Interviewer: Which surface does this minibinder cover on its target, an acyl-CoA thioester hydrolase?

Designer: An exposed strand edge, the neighbouring helix and nearby loops. All structures and binding outcomes here are computed estimates, not measurements.

Interviewer: The target sequence is: MDHHNRHVYECQLRWGDMDALGHVNNGRYVDYLQDARVEFIFATASKAGVDTLETGLVVSRYEVQYRAPLHYRPEPVRIELWISEIKAASFTIDYEIVDLEPERRVYVQARSRLVPFDFDANRLRRITPAERAVLDGLVGA

The starting binder is: SLAAARRSLRDNGALVELDAADPDLVRGTERVRDEETGKRYFVRIVAREEGEDLEPEVEIIYQGDFSPEERRAAREAAARFRRRVFPNN

Co-folded model of the target and the binder:
Amino acid sequence: MDHHNRHVYECQLRWGDMDALGHVNNGRYVDYLQDARVEFIFATASKAGVDTLETGLVVSRYEVQYRAPLHYRPEPVRIELWISEIKAASFTIDYEIVDLEPERRVYVQARSRLVPFDFDANRLRRITPAERAVLDGLVGA
Amino acid sequence: SLAAARRSLRDNGALVELDAADPDLVRGTERVRDEETGKRYFVRIVAREEGEDLEPEVEIIYQGDFSPEERRAAREAAARFRRRVFPNN
């Protein structure tokens, strides 16, 4: 499998996110994905000096596939994420939640569609050319 | 108002995220670095408008192992961030 240009986030599990069976509650994975996405956006904006991506985004679609239950443990889990698609007014982030190497068990595969927000006009907006150039550099698989 | 809260979060350096399915909710996340140890963490404000009230909650997302002293410093930073964003709340 040829994985490239993936951002890596080490995610600390929270005891309060476990259900009665000791597994991460399915609804709580979205919060972990949000943590990874925020770090990804901050890392991207800092690198490129394009501040507008780091100011506001609307999550317009989520797709989540649960592959295996994740038990509580003090060690972090790995979240990998990358840009998979860029349109005129939206972009898509793909995610995988996996074990640390060497055994790479997949717990979750997900996808989110993000739309930039204009706070001054209080509405959705298109991706600017400068933003597009940054996102193009983050396309991966 | 939520619009004012969104702008305040942005003005204070947070990445603001909105959820199309939950229009009364706003989340804003600031990246913070502990001045003494250089360790990084996030401070997140989650605010929901309920009638005339805006009820912000604060979360801290630690990245790695933090000592009790480091966690205390993070809680103080989070309280300062909340006060900057919502000075009259």
């Amino acid at each position: 499998m040829d994985h490239h240009n993936r951002h890596v986030y080490e995610c600390q599990l929270r005891w309060g996110d476990m259900d009665a069976l000791g597994h991460v509650n399915n609804g709580r994975y979205v919060d972990y994905l949000q943590d990874a996405r925020v770090e990804f956006i901050f890392a991207t904006a800092s690198k490129a000096g394009v501040d507008t991506l780091e100011t506001g985004l609307v999550v317009s679609r989520y797709e989540v596939q649960y592959r295996a239950p994740l038990h509580y443990r003090p060690e972090p889990v790995r979240i990998e994420l990358w840009i998979s698609e860029i349109k005129a007014a939206s972009f898509t982030i793909d995610y995988e939640i996996v074990d640390l190497e060497p055994e790479r068990r997949v717990y979750v595969q997900a996808r989110s569609r993000l739309v930039p927000f204009d706070f001054d006009a209080n509405r959705l907006r298109r991706i600017t050319p400068a933003e597009r150039a940054v996102l193009d550099g983050l396309v991966g698989a | 108002s939520l619009a004012a809260a969104r702008r305040s979060l942005r003005d204070n350096g947070a990445l603001v995220e909105l959820d199309a399915a939950d229009p009364d909710l706003v989340r804003g996340t600031e990246r913070v670095r502990d001045e003494e140890t250089g360790k990084r963490y996030f401070v997140r404000i989650v605010a929901r408008e309920e009638g005339e009230d805006l009820e912000p909650e604060v979360e801290i997302i630690y990245q790695g192992d933090f000592s009790p002293e480091e966690r205390r410093a993070a809680r103080e930073a989070a309280a300062r961030f909340r006060r900057r964003v919502f000075p009259n709340n």

What happens when binder Val16 goes to Trp, Glu17 to Asp, Arg44 to Thr and Gln63 to Arg?

Designer: A large predicted loss, with no reliable pose. Originally, Val16 pairs its backbone with target Thr55 and Leu57, Glu17 and Arg44 form salt bridges with target Arg37 and Asp35, and Gln63 hydrogen-bonds to target Tyr9. Any of the mutations could be responsible.

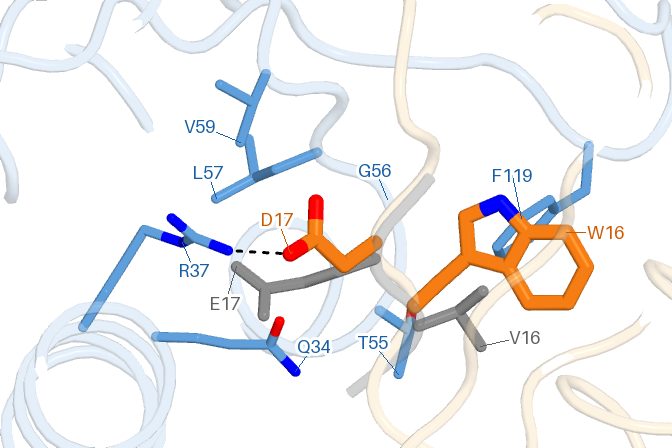
Val16 to Trp and Glu17 to Asp near target Gln34, Arg37 and Phe119, with old side chains gray, new ones orange and target residues blue. Each close-up shows one of several predicted models, with close polar atoms joined by dashes; the description keeps to bonds found in a majority of the models.

Interviewer: Back on the starting design, what about Leu18 to Met and Arg31 to Met, in the first and second strands?

Designer: This is predicted to bind more tightly and becomes the current lead. Met18 keeps leucine's backbone bonds to target Leu57 and Val59 and its packing against Val58 and Phe117. Met31 still touches target Phe42 and adds Glu39, while binder Arg6 reaches target Phe117. Flexible methionines may fit these hydrophobic patches better, though their contributions are inseparable.

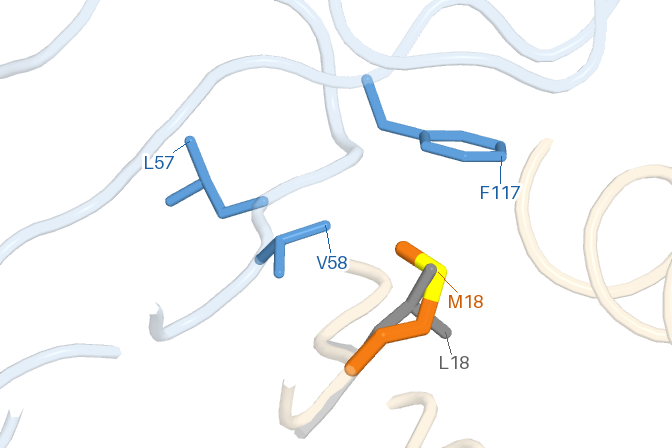
Leu18 to Met beside target Leu57, Val58 and Phe117.

Interviewer: Next, Arg6 to Tyr, Gly13 to Val, Met31 to Ala and Tyr62 to Thr?

Designer: Predicted binding is far weaker, and the pose is uncertain. In the current lead, helical Arg6 lies against target Phe117 and Phe119 and hydrogen-bonds to Asn122. Replacing it or shortening Met31 may remove support; the other two positions only graze the target.

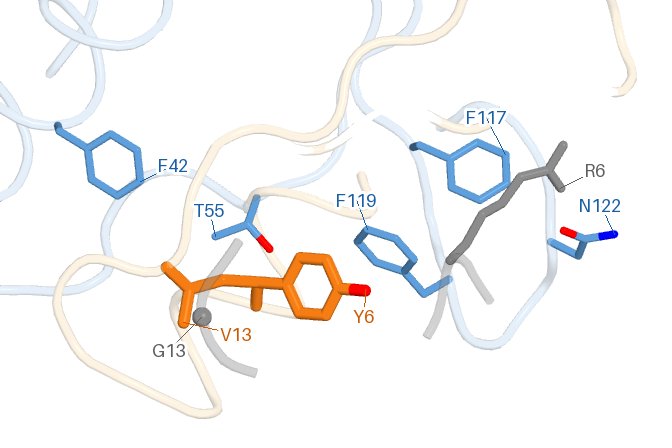
Arg6 to Tyr and Gly13 to Val, overlaid on the earlier pose, with target Phe42, Phe117 and Phe119.

Interviewer: And Glu17 to Arg with Met18 to Gln?

Designer: They are predicted to impair binding severely, leaving no dependable pose. Glu17 engages target Gln34 and Arg37, so arginine would replace attraction with repulsion. Glutamine also brings polarity to a hydrophobic patch.

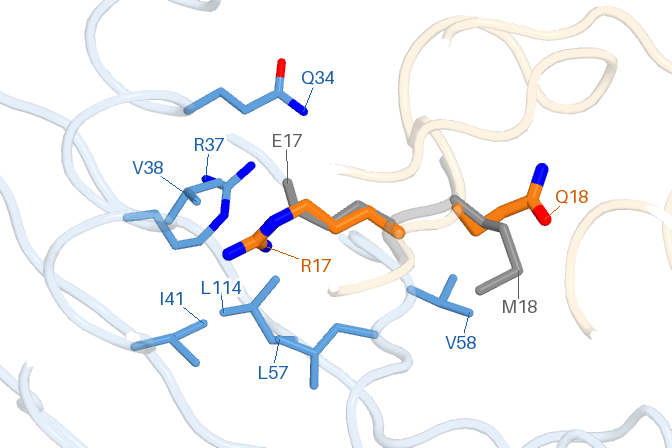
Glu17 to Arg and Met18 to Gln, overlaid on the earlier pose, with target Gln34, Arg37 and Val58.

Interviewer: How about Ala77 to Glu in the second helix, with Phe86 to Leu in a loop?

Designer: Predicted binding is essentially unchanged. Neither position has lasting target contact before or after, and the current lead stays.

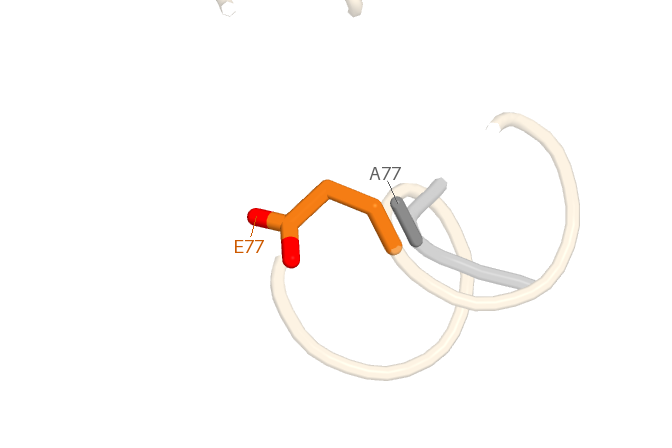
Ala77 to Glu, with no target residue close enough to draw.

Interviewer: Suppose Arg10 goes to Trp, Met18 to Gln, Arg40 to Glu and Ile45 to Val?

Designer: That brings a large predicted loss and no trustworthy pose. The mutations remove the arginines that pair with target Asp120 and Glu39, and Glu40 could repel the latter. Polar Gln18 may contribute too.

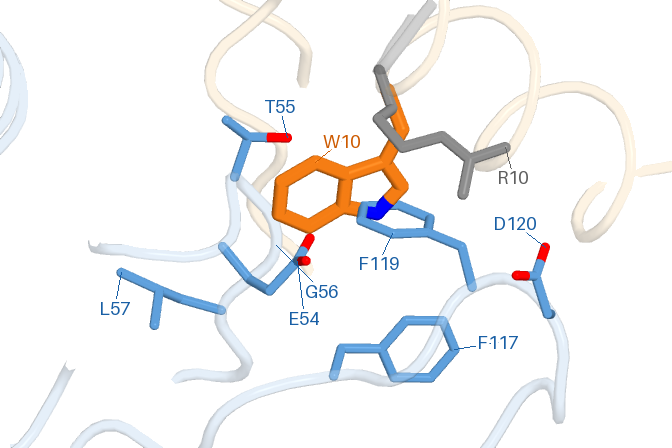
Arg10 to Trp, overlaid on the earlier pose, near target Thr55, Phe119 and Asp120.

Interviewer: What of Arg10 to Lys with Val16 to Gly?

Designer: The variant is predicted to bind much more weakly, and its placement is unclear. Both original residues rest on target Phe119. Lysine preserves the charge, but glycine removes a side chain and may loosen the pairing strand.

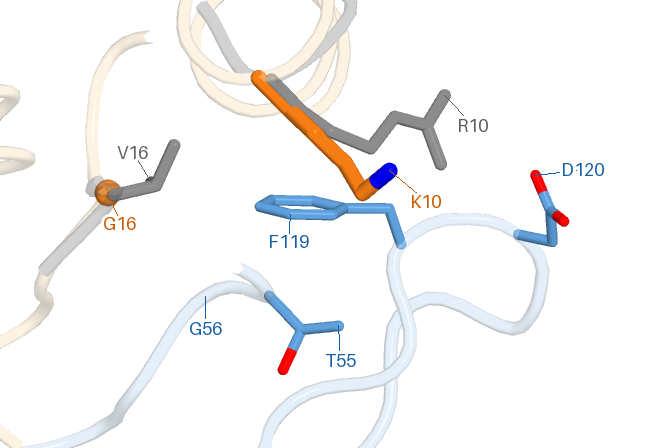
Val16 to Gly and Arg10 to Lys near target Thr55, Phe119 and Asp120.

Interviewer: What does the step with Glu30 to Arg and Tyr62 to Leu do?

Designer: Predicted binding holds about level, so neither is kept. Old and new side chains alike only brush target Phe42 and Gln12, respectively.

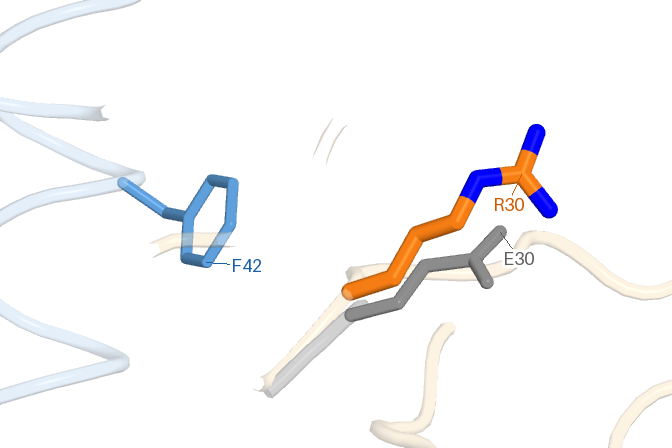
Glu30 to Arg beside target Phe42.

Interviewer: Now Glu59 to Arg, Ile60 to Val, Gln63 to Leu and Glu69 to Ala?

Designer: A predicted gain, and all four enter the current lead. Leu63, in a loop, gives up the hydrogen bond to target Tyr9 but keeps the packing, plausible for leucine against an aromatic ring. Binder Arg7, Arg10 and Leu15 add contacts. Yet Arg59 approaches the like-charged target Arg14, and Val60 and Ala69 make no lasting contact, so the cause is unclear.

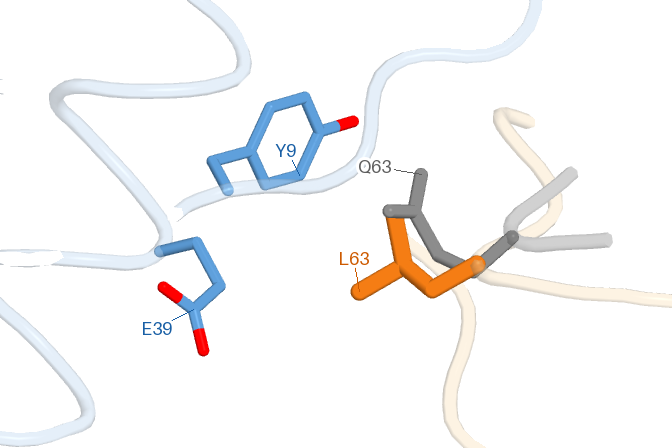
Gln63 to Leu with target Tyr9 and Glu39.

Interviewer: Then Met18 to Val and Arg44 to Gln?

Designer: Predicted binding is much weaker. Shorter Val18 keeps the backbone bonds but no longer packs against target Val58 and Phe117. Neutral Gln44, in the third strand, loses the salt bridge to target Asp35. Binder Arg59 picks up that partner, apparently without compensating.

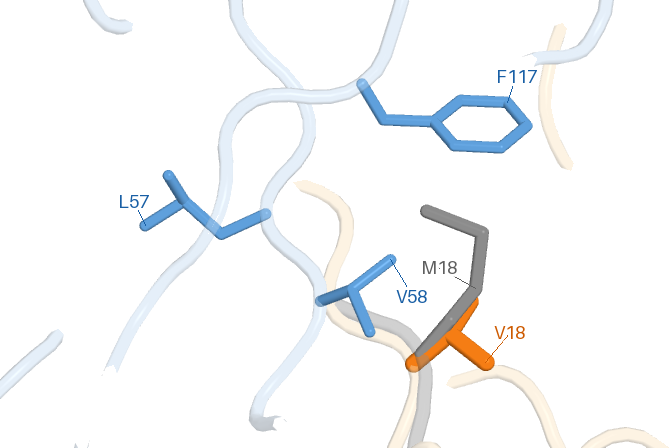
Met18 to Val beside target Leu57, Val58 and Phe117.

Interviewer: What follows from Val16 to Tyr, Ala20 to Asn, Met31 to Leu and Arg44 to Ser?

Designer: A large predicted loss, without a credible pose. Val16 and Ala20 hold the two ends of the backbone pairing, which bigger residues might disturb. Serine also cannot replace Arg44's salt bridge.

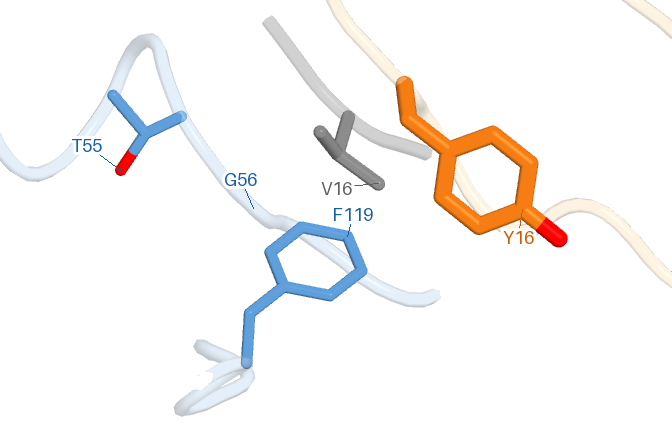
Val16 to Tyr near target Thr55, Gly56 and Phe119.

Interviewer: And the binder's Phe42 to Leu with Ala47 to Val, both in the third strand?

Designer: The pair is predicted to improve binding and joins the current lead. Phenylalanine touched target Asp35, Val38 and Glu39; leucine retains only Asp35, which binder Ile61 now meets too. Val47 has no stable target contact. A smaller side chain may let the sheet settle against the helix, but the contacts alone don't explain it.

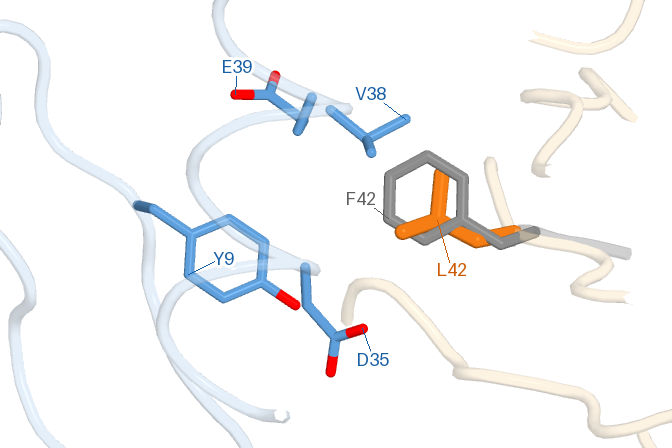
Binder Phe42 to Leu beside target Asp35, Val38 and Glu39.

Interviewer: How do Met18 to Leu, Glu36 to Arg, Arg59 to Glu and Leu63 to Ser fare?

Designer: They are predicted to impair binding greatly. Leu18 keeps methionine's partners, Glu59 removes a like-charge pairing, and Ser63 adds a hydrogen bond to the backbone of target Glu10, so local contacts offer little explanation. Binder Arg6 does lose target Phe117.

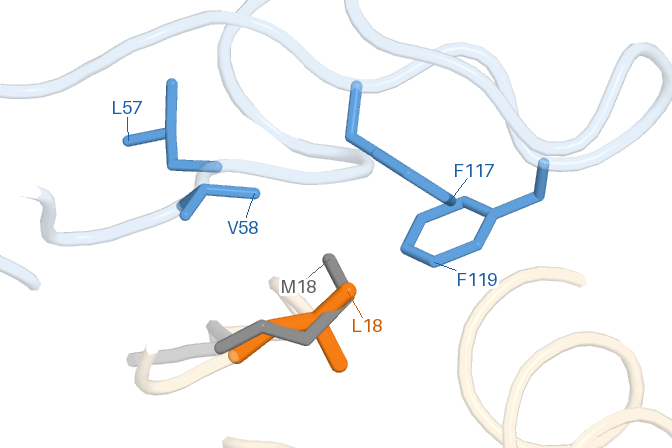
Met18 to Leu near target Val58, Phe117 and Phe119.

Interviewer: What about Ala3 to Gly with Glu17 to Lys?

Designer: Predicted binding is far weaker, with no convincing pose. Ala3 hardly reaches target Asn122, so the likelier cause is lysine's positive charge facing target Arg37, though glycine could also destabilize the first helix.

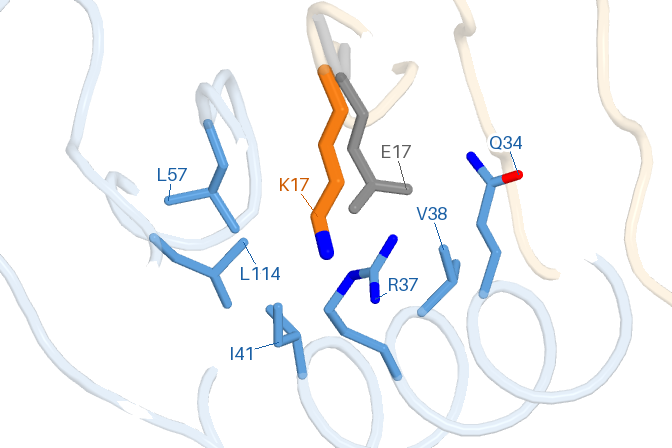
Glu17 to Lys, overlaid on the earlier pose, near target Gln34 and Arg37.

Interviewer: And Ala14 to Trp in a loop, with Tyr62 to Trp in the fourth strand?

Designer: The result is a large predicted loss. Trp14, like alanine, only skims target Glu54 and Thr55, and Trp62 just reaches target Gln12. Binder Arg6 and Arg40 lose packing against target Phe117 and Glu39, so the bulk may shift the binder.

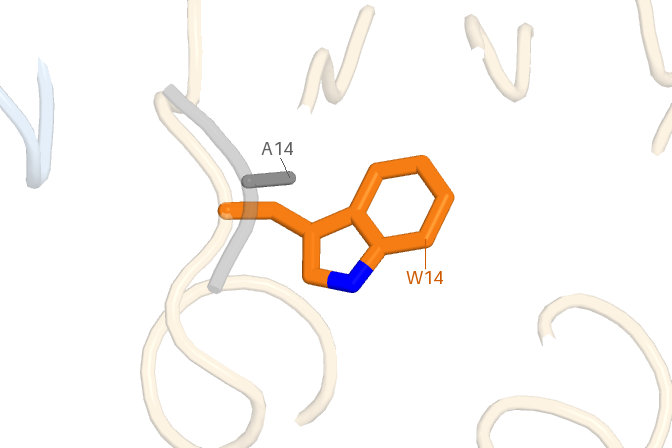
Ala14 to Trp, with no target residue close enough to draw.

Interviewer: What happens with Met18 to Gln and Met31 to Ile?

Designer: This is predicted to bind more weakly. Ile31 still touches target Phe42. Gln18 retains the backbone bonds but loses target Val58 and Phe117, suggesting that a polar amide suits this patch poorly.

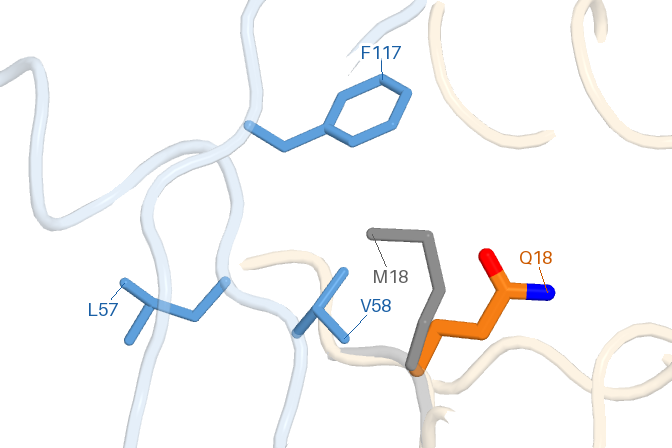
Met18 to Gln beside target Leu57, Val58 and Phe117.

Interviewer: Which design comes out best?

Designer: The current lead, with Met18, Met31, Leu42, Val47, Arg59, Val60, Leu63 and Ala69. It has a confidently modelled interface and is predicted to bind far more tightly than the start.

Its sequence is: SLAAARRSLRDNGALVEMDAADPDLVRGTEMVRDEETGKRYLVRIVVREEGEDLEPEVRVIYLGDFSPAERRAAREAAARFRRRVFPNN

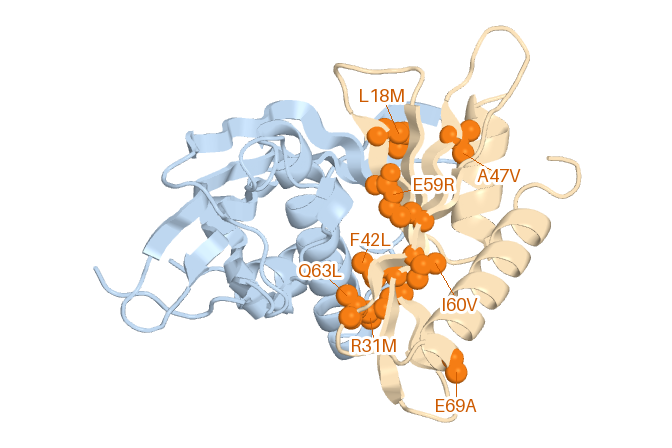
The final complex, target pale blue and binder pale orange, with side chains that differ from the start as orange spheres.

Interviewer: So what does this target want from a binder?

Designer: The predictions favor backbone pairing from binder Val16, Met18 and Ala20 to target Thr55, Leu57 and Val59. Around that, they favor binder Leu15 against target Val38, Ile41 and Phe42, a long hydrophobic side chain at binder position 18, and binder Arg6 across target Phe117 and Phe119. Charges should complement the target helix: binder Glu17 facing Arg37, and binder Arg44 facing Asp35. Binder Met31, Leu42 and Leu63 supply hydrophobic packing nearby.

They disfavor glycine or large aromatics at binder position 16, positive charge at 17, short or polar residues at 18, and losing Arg44. Every step combines mutations, so each preference remains an inference.